Interviewer: The target is large ribosomal subunit protein uL24 from Candidatus Uhrbacteria, possibly just one domain of it: MTIKTGDNVKILLGKDRGKVGKVVQIFPAYQKVVVEGLNMMKKHLKKRGKQAGKKIEYASPMHISNVALVGKDGKTAGRIGVSTTEKDGKIHKHRVLRHAGAEEVIE

The starting binder is a nanobody: QVQLQESGGGLVQAGGSLRLSCAASGSSGILFWMGWYRQAPGKEREQVAGIYLGDITNYADSVKGRFTISRDNDTVYLQMNSLKPEDTAVYYCAAELESGSDDDDDPDYWGQGTQVTVSS

Backbone model:
Amino acid sequence: MTIKTGDNVKILLGKDRGKVGKVVQIFPAYQKVVVEGLNMMKKHLKKRGKQAGKKIEYASPMHISNVALVGKDGKTAGRIGVSTTEKDGKIHKHRVLRHAGAEEVIE
Amino acid sequence: QVQLQESGGGLVQAGGSLRLSCAASGSSGILFWMGWYRQAPGKEREQVAGIYLGDITNYADSVKGRFTISRDNDTVYLQMNSLKPEDTAVYYCAAELESGSDDDDDPDYWGQGTQVTVSS
Repeated sequence: MTIKTGDNVKILLGKDRGKVGKVVQIFPAYQKVVVEGLNMMKKHLKKRGKQAGKKIEYASPMHISNVALVGKDGKTAGRIGVSTTEKDGKIHKHRVLRHAGAEEVIE
Repeated sequence: QVQLQESGGGLVQAGGSLRLSCAASGSSGILFWMGWYRQAPGKEREQVAGIYLGDITNYADSVKGRFTISRDNDTVYLQMNSLKPEDTAVYYCAAELESGSDDDDDPDYWGQGTQVTVSS
């Protein structure tokens, strides 16, 4: 899974389509991510010990097929690629954002 | 079928620190909530800290400012600073699936517990 915590992503489908948010959690085994403030759901929390029950809103995980990586400008969405460079005899891999024939390194 | 394994407990002097870890395995879905409970001898089990999806956290009043919960994937951590003898207890990791919605007040899954002892 190439999306990482801290990335900005654009939502491609559903109620938040077109919105951009920061990835705050990843779940590679399920190919899902949590985007801060997006895909918000309500859940009733039951009483836990001495704490009273309450209702909360939380950002529900969404499948990575429903998001697109956004560049450093916070607006440009594109495909994730990997490029390599050689420094001091060592191979380094970098994530890149590909959009309109251009590449942007995003690490 | 979710299995929770705690580590990091032990004996520490008052004012010291410990970091508890709990790794979940065997889950059939994403854990909506992970957290820590504790039980001292002769007392009721109480929630210490919890963390929901989206890094929403909560703490018992008795530990606010001293304990910090954090989560990475299916592993939850409890950083315990400025420990007091009153923090002595068995600490249990607990978790809930996102799909869990029964009427039970207790978490769906529990660890075996790890002892924390704070000497004066």

Where do they meet?

Designer: Numbering each chain sequentially, without an antibody scheme, the nanobody's I30 and L53 lie against a hydrophobic patch formed by the target's F27, Y58 and P61. Its F32 and Y52 reach strands carrying the target's K43, L45 and I56, and its acidic CDR3 runs beside the target's K46 and R48. Every structure and outcome here is a computed prediction, with nothing measured in a laboratory.

Interviewer: What does Y59F/D104E do?

Designer: Predicted binding is unchanged. In CDR2, Y59 only grazes the target's Q51, and phenylalanine makes no lasting contact. In CDR3, either acid merely brushes the target's K46. The starting design remains the incumbent, meaning the best so far.

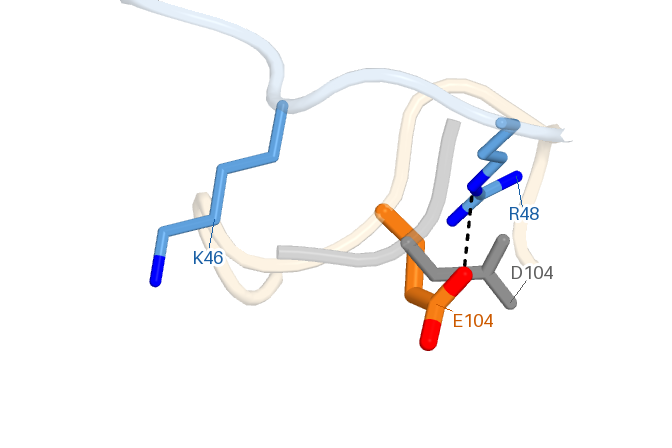
D104E near the target's K46 and R48, with the old binder overlaid on the new pose: old side chain gray, new one orange, target residues blue. The close-ups each come from a single predicted structure, whose polar contacts are dashed; the description keeps to bonds found in a majority of the models.

Interviewer: And F32L/G100I?

Designer: This also leaves predicted binding unchanged. In CDR1, leucine keeps the target's Y58 but loses its K43 and L45. In CDR3, position 100 gives up its backbone hydrogen bond to that K43. The binder's E96 gains a salt bridge to the same lysine, which may help compensate. Neither edit is kept.

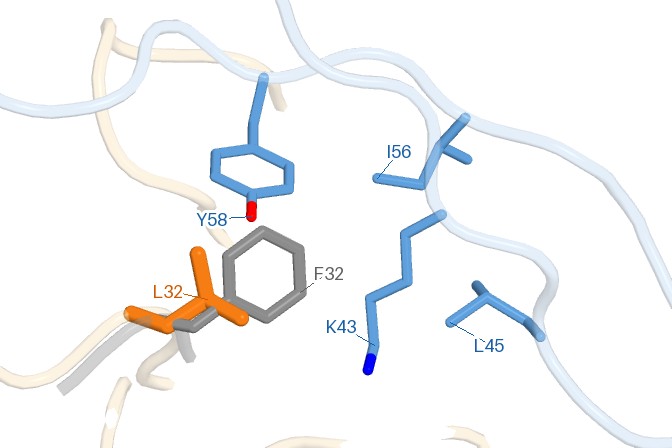
F32L with the target's K43, L45, I56 and Y58.

Interviewer: What about S101A, in CDR3?

Designer: There is no change in predicted binding. Serine skims the target's K46 and alanine skims its K43, so the hydroxyl seems to contribute little. The incumbent stays.

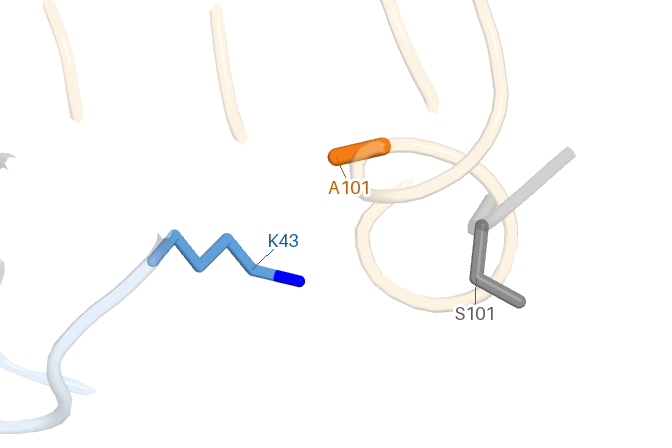
S101A beside the target's K43, with the old binder overlaid on the new pose.

Interviewer: How does I30Y fare?

Designer: Predicted binding is reduced. The CDR1 isoleucine nestles among the target's F27, Y30, K32 and P61, whereas the tyrosine design cannot be placed reliably. I infer that this spot suits a compact hydrophobic side chain better than a long ring with a polar tip. Isoleucine stays.

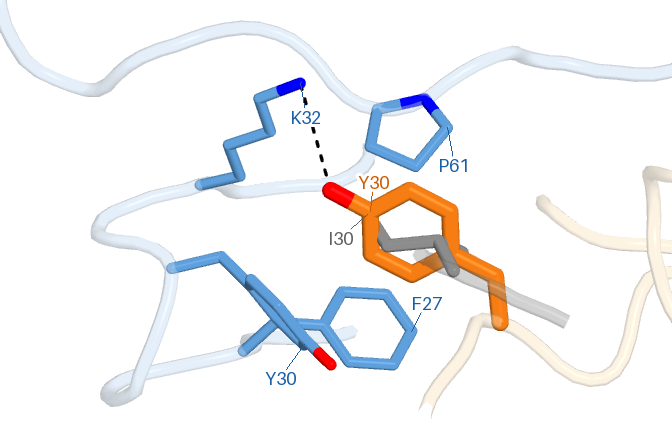
I30Y with the target's F27, Y30, K32 and P61.

Interviewer: What happens with F32L/I56R?

Designer: Predicted binding holds level. Leucine keeps the target's K43 and Y58, though not its L45. In CDR2, arginine trades isoleucine's packing against the target's Y58 for a hydrogen bond to the backbone of the target's E57. The binder's E96 again pairs with the target's K43. These exchanges appear to balance, and the incumbent stands.

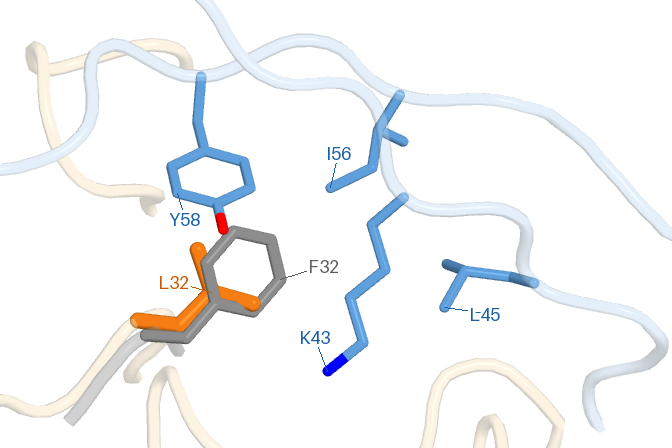
F32L with the target's K43, L45, I56 and Y58.

Interviewer: And Y52H, in CDR2?

Designer: Predicted binding is unchanged. Tyrosine rests on the target's L45 and I56, and histidine retains only that I56. A smaller ring seems sufficient but offers no advantage, so tyrosine stays.

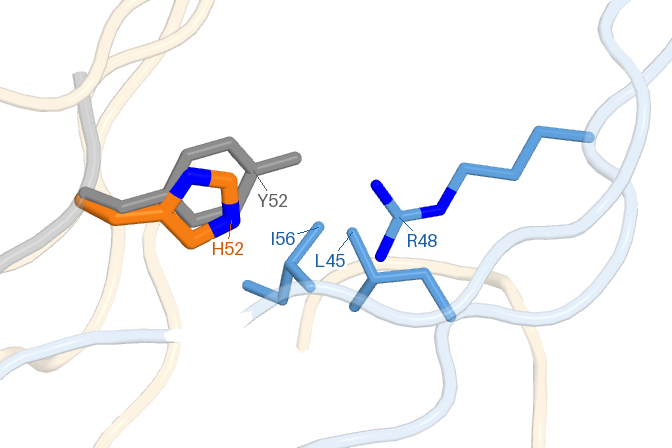
Y52H with the target's L45, R48 and I56.

Interviewer: What does D104E do by itself?

Designer: It makes no difference to predicted binding. The longer acid now lies against the target's K46, which aspartate only brushes, but no salt bridge appears. Opposite charges being near each other does not guarantee a gain. The edit is dropped.

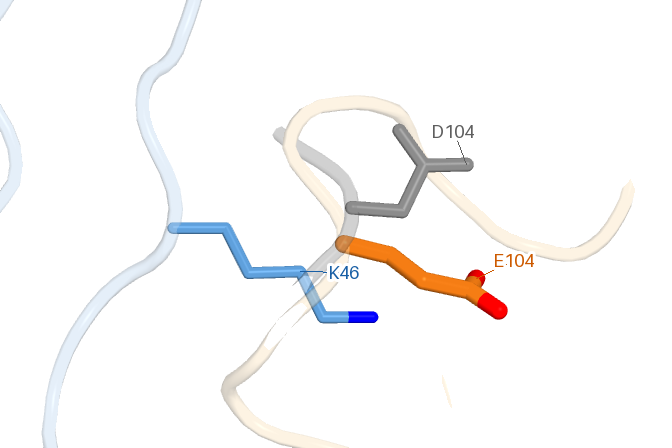
D104E beside the target's K46.

Interviewer: How about Y52F/L53K, both in CDR2?

Designer: The pair reduces predicted binding and leaves no dependable pose. Originally, Y52 covers the target's L45 and I56, while L53 sits on its F27, Y58 and P61. Putting a charged lysine into that hydrophobic patch is the likelier problem, but the lost tyrosine hydroxyl cannot be ruled out. Both are discarded.

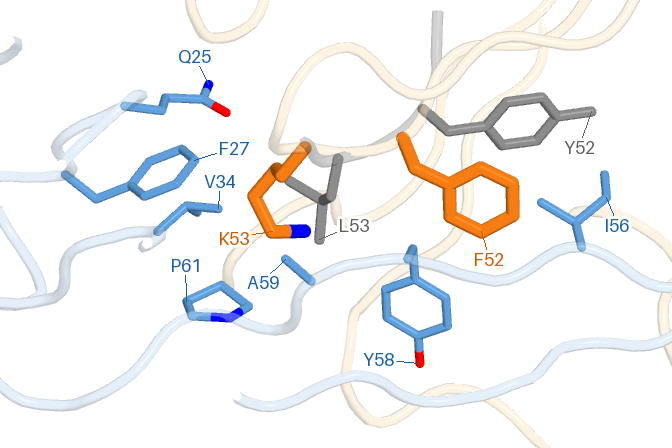
L53K and Y52F with the target's Q25, F27, V34, I56, Y58, A59 and P61.

Interviewer: What comes of G29P/D104M?

Designer: Predicted binding is improved, and this becomes the incumbent. In CDR1, proline loses glycine's backbone hydrogen bond to the target's Y30 and only grazes that residue. Methionine packs against the target's L45, where aspartate had just brushed its K46. The binder's F32 also reaches the target's I56, and framework R71 hydrogen-bonds to the target's Q25. Proline may stiffen its loop and methionine may add useful hydrophobic contact, but their contributions cannot be separated.

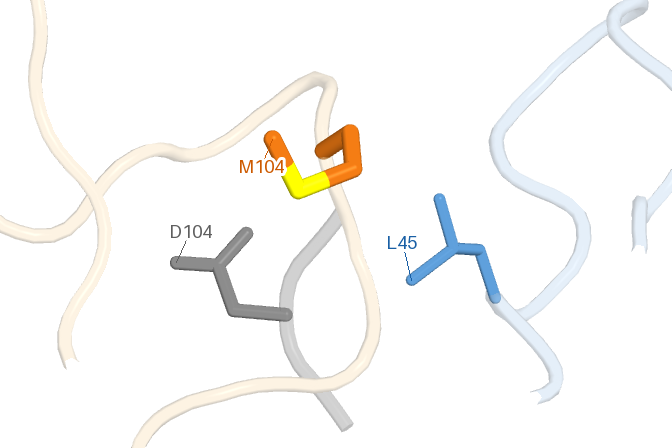
D104M beside the target's L45, with the old binder overlaid on the new pose.

Interviewer: And L97F/D105I, both in CDR3?

Designer: Predicted binding is sharply reduced, with no trustworthy pose. In the incumbent, L97 hardly reaches the target's K43, and D105 lies against its R48. A bulkier ring or a branched side chain could disturb the loop, but the contacts do not show which is responsible. Neither is kept.

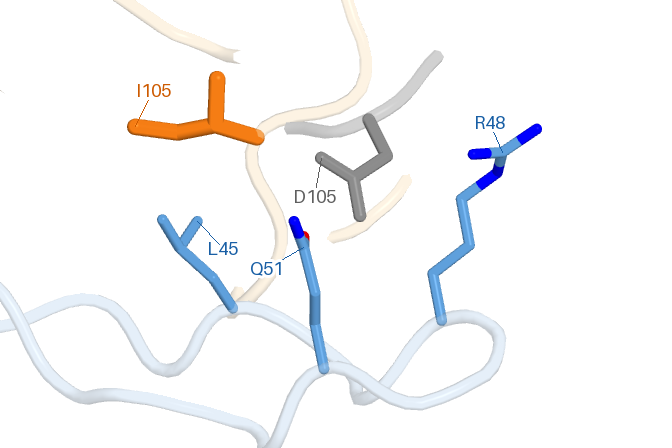
D105I with the target's L45, R48 and Q51, the variant overlaid on the earlier design's pose.

Interviewer: What does Y52V do?

Designer: It reduces predicted binding. Valine keeps tyrosine's contact with the target's I56 and adds the target's Y58, but other contacts go. The binder's F32 leaves the target's I56, its L53 loses a backbone hydrogen bond with the target's A59, and its R71 releases the target's Q25. A ring here may help hold the surrounding interface in position. Tyrosine remains.

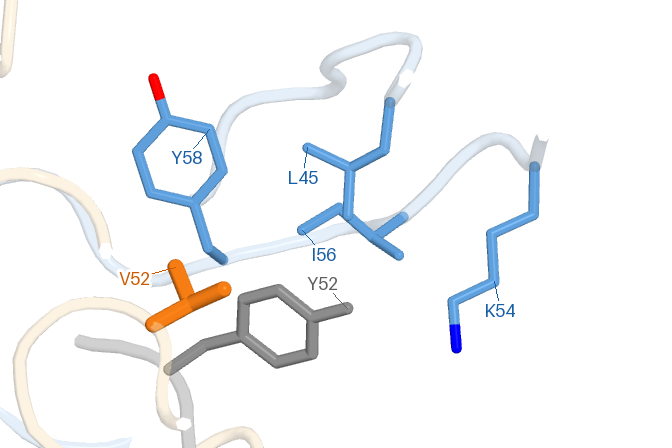
Y52V with the target's L45, K54, I56 and Y58.

Interviewer: And F32L/Y52W?

Designer: Predicted binding comes out unchanged. Leucine gives up the target's I56, while tryptophan spreads across the target's K43, L45, I56 and Y58, well beyond tyrosine's reach. The larger ring may be covering for the smaller neighbour. This broader contact brings no net gain, so the incumbent stays.

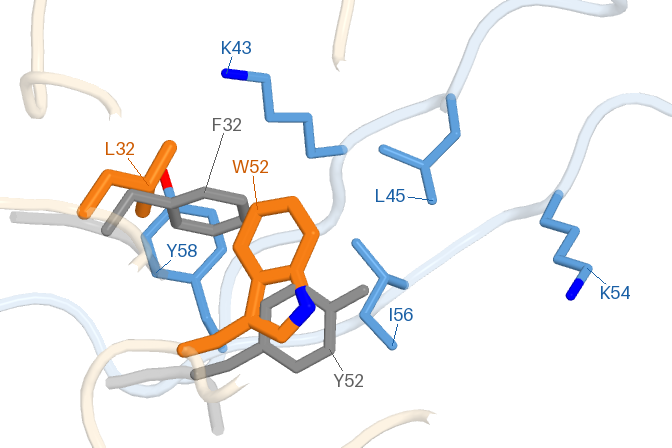
Y52W and F32L with the target's K43, L45, K54, I56 and Y58.

Interviewer: What about D55N, in CDR2?

Designer: Predicted binding is unchanged. Acid and amide alike sit at the fringe of the target's V24, and the target's Q25 swaps a hydrogen bond with the binder's R71 for one with the backbone of the binder's G54. The charge seems unimportant here, and this design is not adopted.

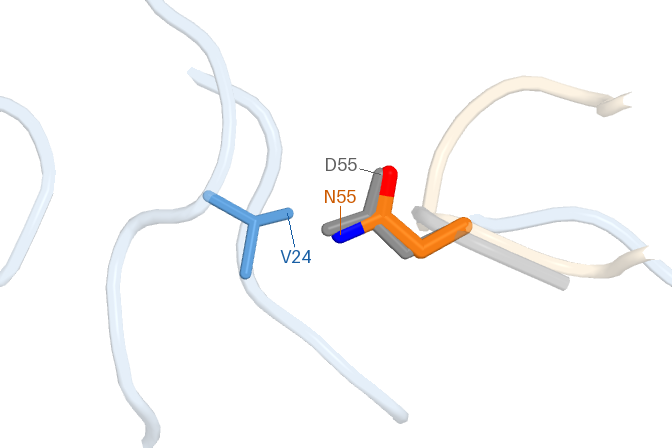
D55N beside the target's V24.

Interviewer: How does N58D, also in CDR2, turn out?

Designer: It improves predicted binding. The incumbent's asparagine has no persistent partner, whereas aspartate forms a salt bridge with the target's K54. The two side chains are almost the same shape, so the well-placed charge is the likely cause. This is the new incumbent.

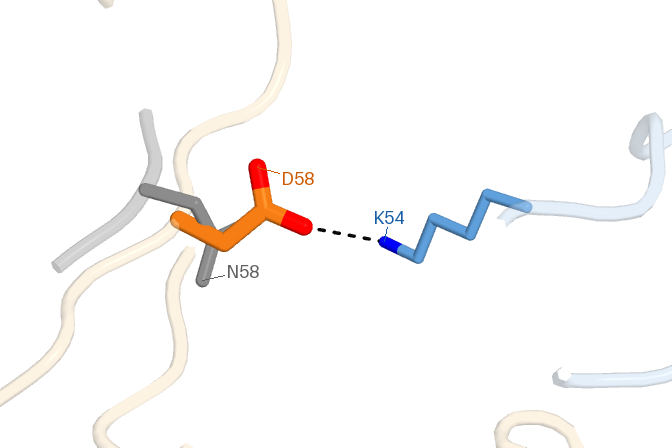
N58D beside the target's K54.

Interviewer: And E98F, in CDR3?

Designer: Predicted binding is improved, and the edit is carried forward. Glutamate only skims the target's S60 and P61, but phenylalanine settles against the target's Y58 and P61. Aromatic rings pair well with tyrosine and proline, so this plausibly extends the hydrophobic interface. The binder's framework Y37 also gains a hydrogen bond to the target's R48.

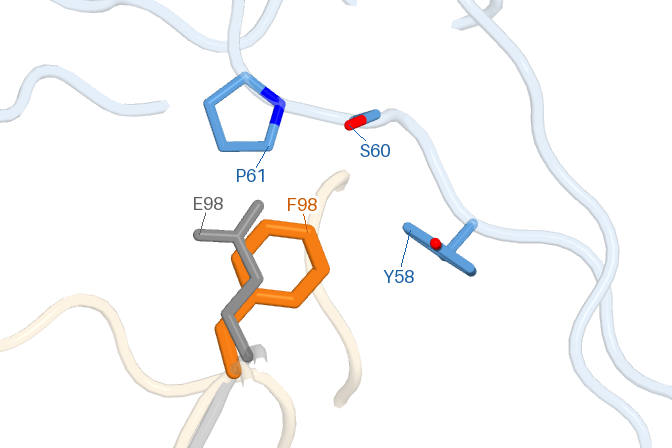
E98F with the target's Y58, S60 and P61.

Interviewer: What does D55N/D105L give?

Designer: Improved predicted binding, and a new incumbent with both edits. Position 55 still just grazes the target's V24 and Q25. Position 105 loses a backbone hydrogen bond to the target's R48, and leucine only brushes the target's L45. Meanwhile, framework E44 gains a salt bridge with the target's K50. D55N alone was neutral on an earlier incumbent, which hints at D105L, perhaps acting through a shift in the pose, but that edit is never isolated.

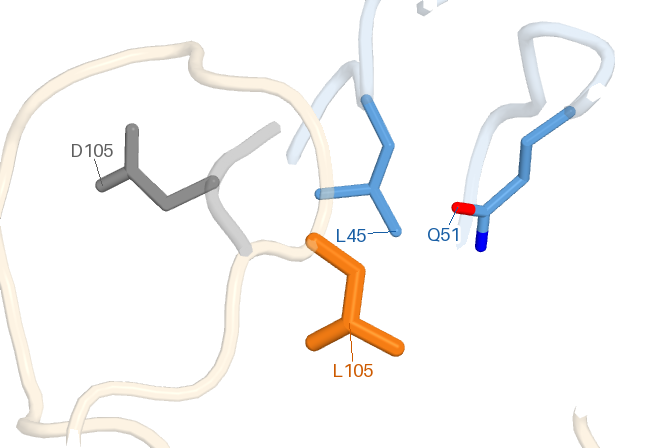
D105L with the target's L45 and Q51, the old binder overlaid on the new pose.

Interviewer: What about Y52V/I56V?

Designer: Predicted binding is reduced. Position 52 moves from the target's I56 to the target's Y58, while the binder's position 56 stays marginal, near the target's M40 and E57. Framework E44 and Q47 lose their links to the target's K50 and Q51. The result agrees with Y52V alone, though I56V may contribute. The incumbent is retained.

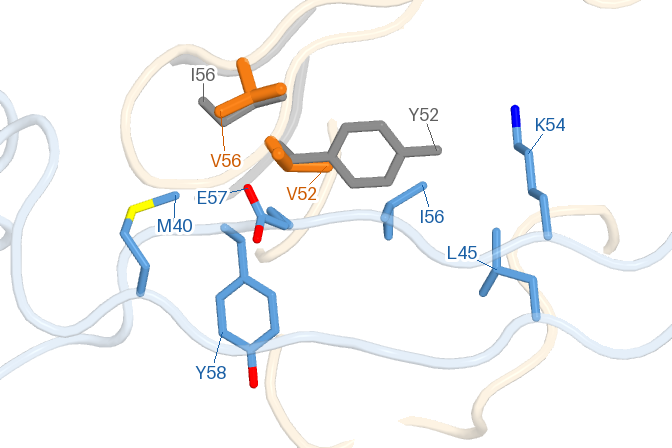
Y52V and I56V with the target's M40, L45, K54, I56, E57 and Y58.

Interviewer: And G54W, in CDR2?

Designer: Predicted binding is greatly reduced, and no convincing pose emerges. Glycine's backbone hydrogen-bonds to the target's Q25. Tryptophan probably lacks room at such close range, or cannot take the backbone shape that glycine allows. Glycine stays.

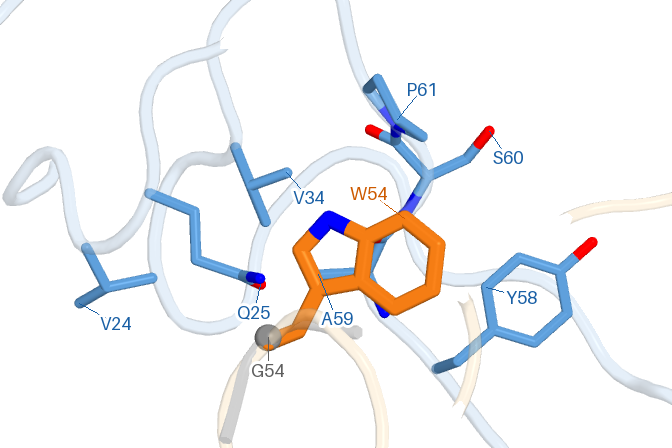
G54W with the target's V24, Q25, V34, Y58, A59, S60 and P61, the variant overlaid on the earlier design's pose.

Interviewer: Which design is best overall?

Designer: The one carrying G29P/D55N/N58D/E98F/D104M/D105L. Its predicted binding is greatly improved over the start, with moderate confidence in the modelled interface. Its sequence is: QVQLQESGGGLVQAGGSLRLSCAASGSSPILFWMGWYRQAPGKEREQVAGIYLGNITDYADSVKGRFTISRDNDTVYLQMNSLKPEDTAVYYCAAELFSGSDDMLDPDYWGQGTQVTVSS

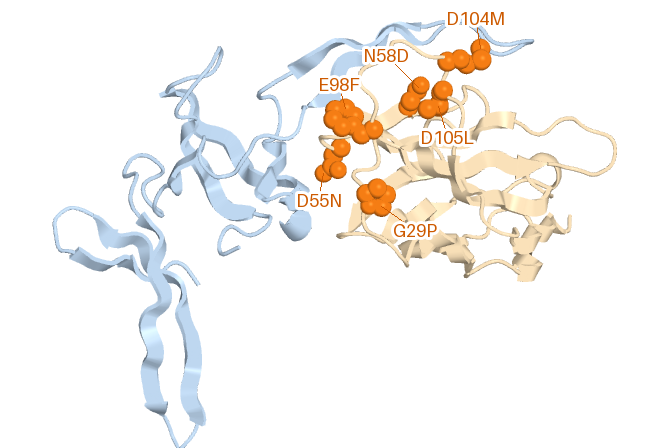
The whole final complex, with the target pale blue, the binder pale orange and side chains that differ from the start as orange spheres.

Interviewer: So what does this target want from a binder?

Designer: The predictions favor hydrophobic cover over the target's F27, Y58 and P61, supplied by the binder's compact I30 and L53 and its aromatic F98. Next to these, the binder's F32 and Y52 cover the target's I56. Position 32 tolerates leucine in the combinations tried, while position 52 seems to need a ring. Glycine suits the binder's position 54, close against the target's Q25.

Around that core, they favor acids that actually pair with basic residues: the binder's D58 with the target's K54, and, in the final model, its E44 and D106 with the target's K50 and R48. Acidity alone seems insufficient, since the best design has hydrophobic side chains in place of acids at binder positions 98, 104 and 105. On the binder, the predictions argue against tyrosine at 30, valine at 52, tryptophan at 54, and the pairs Y52F/L53K and L97F/D105I.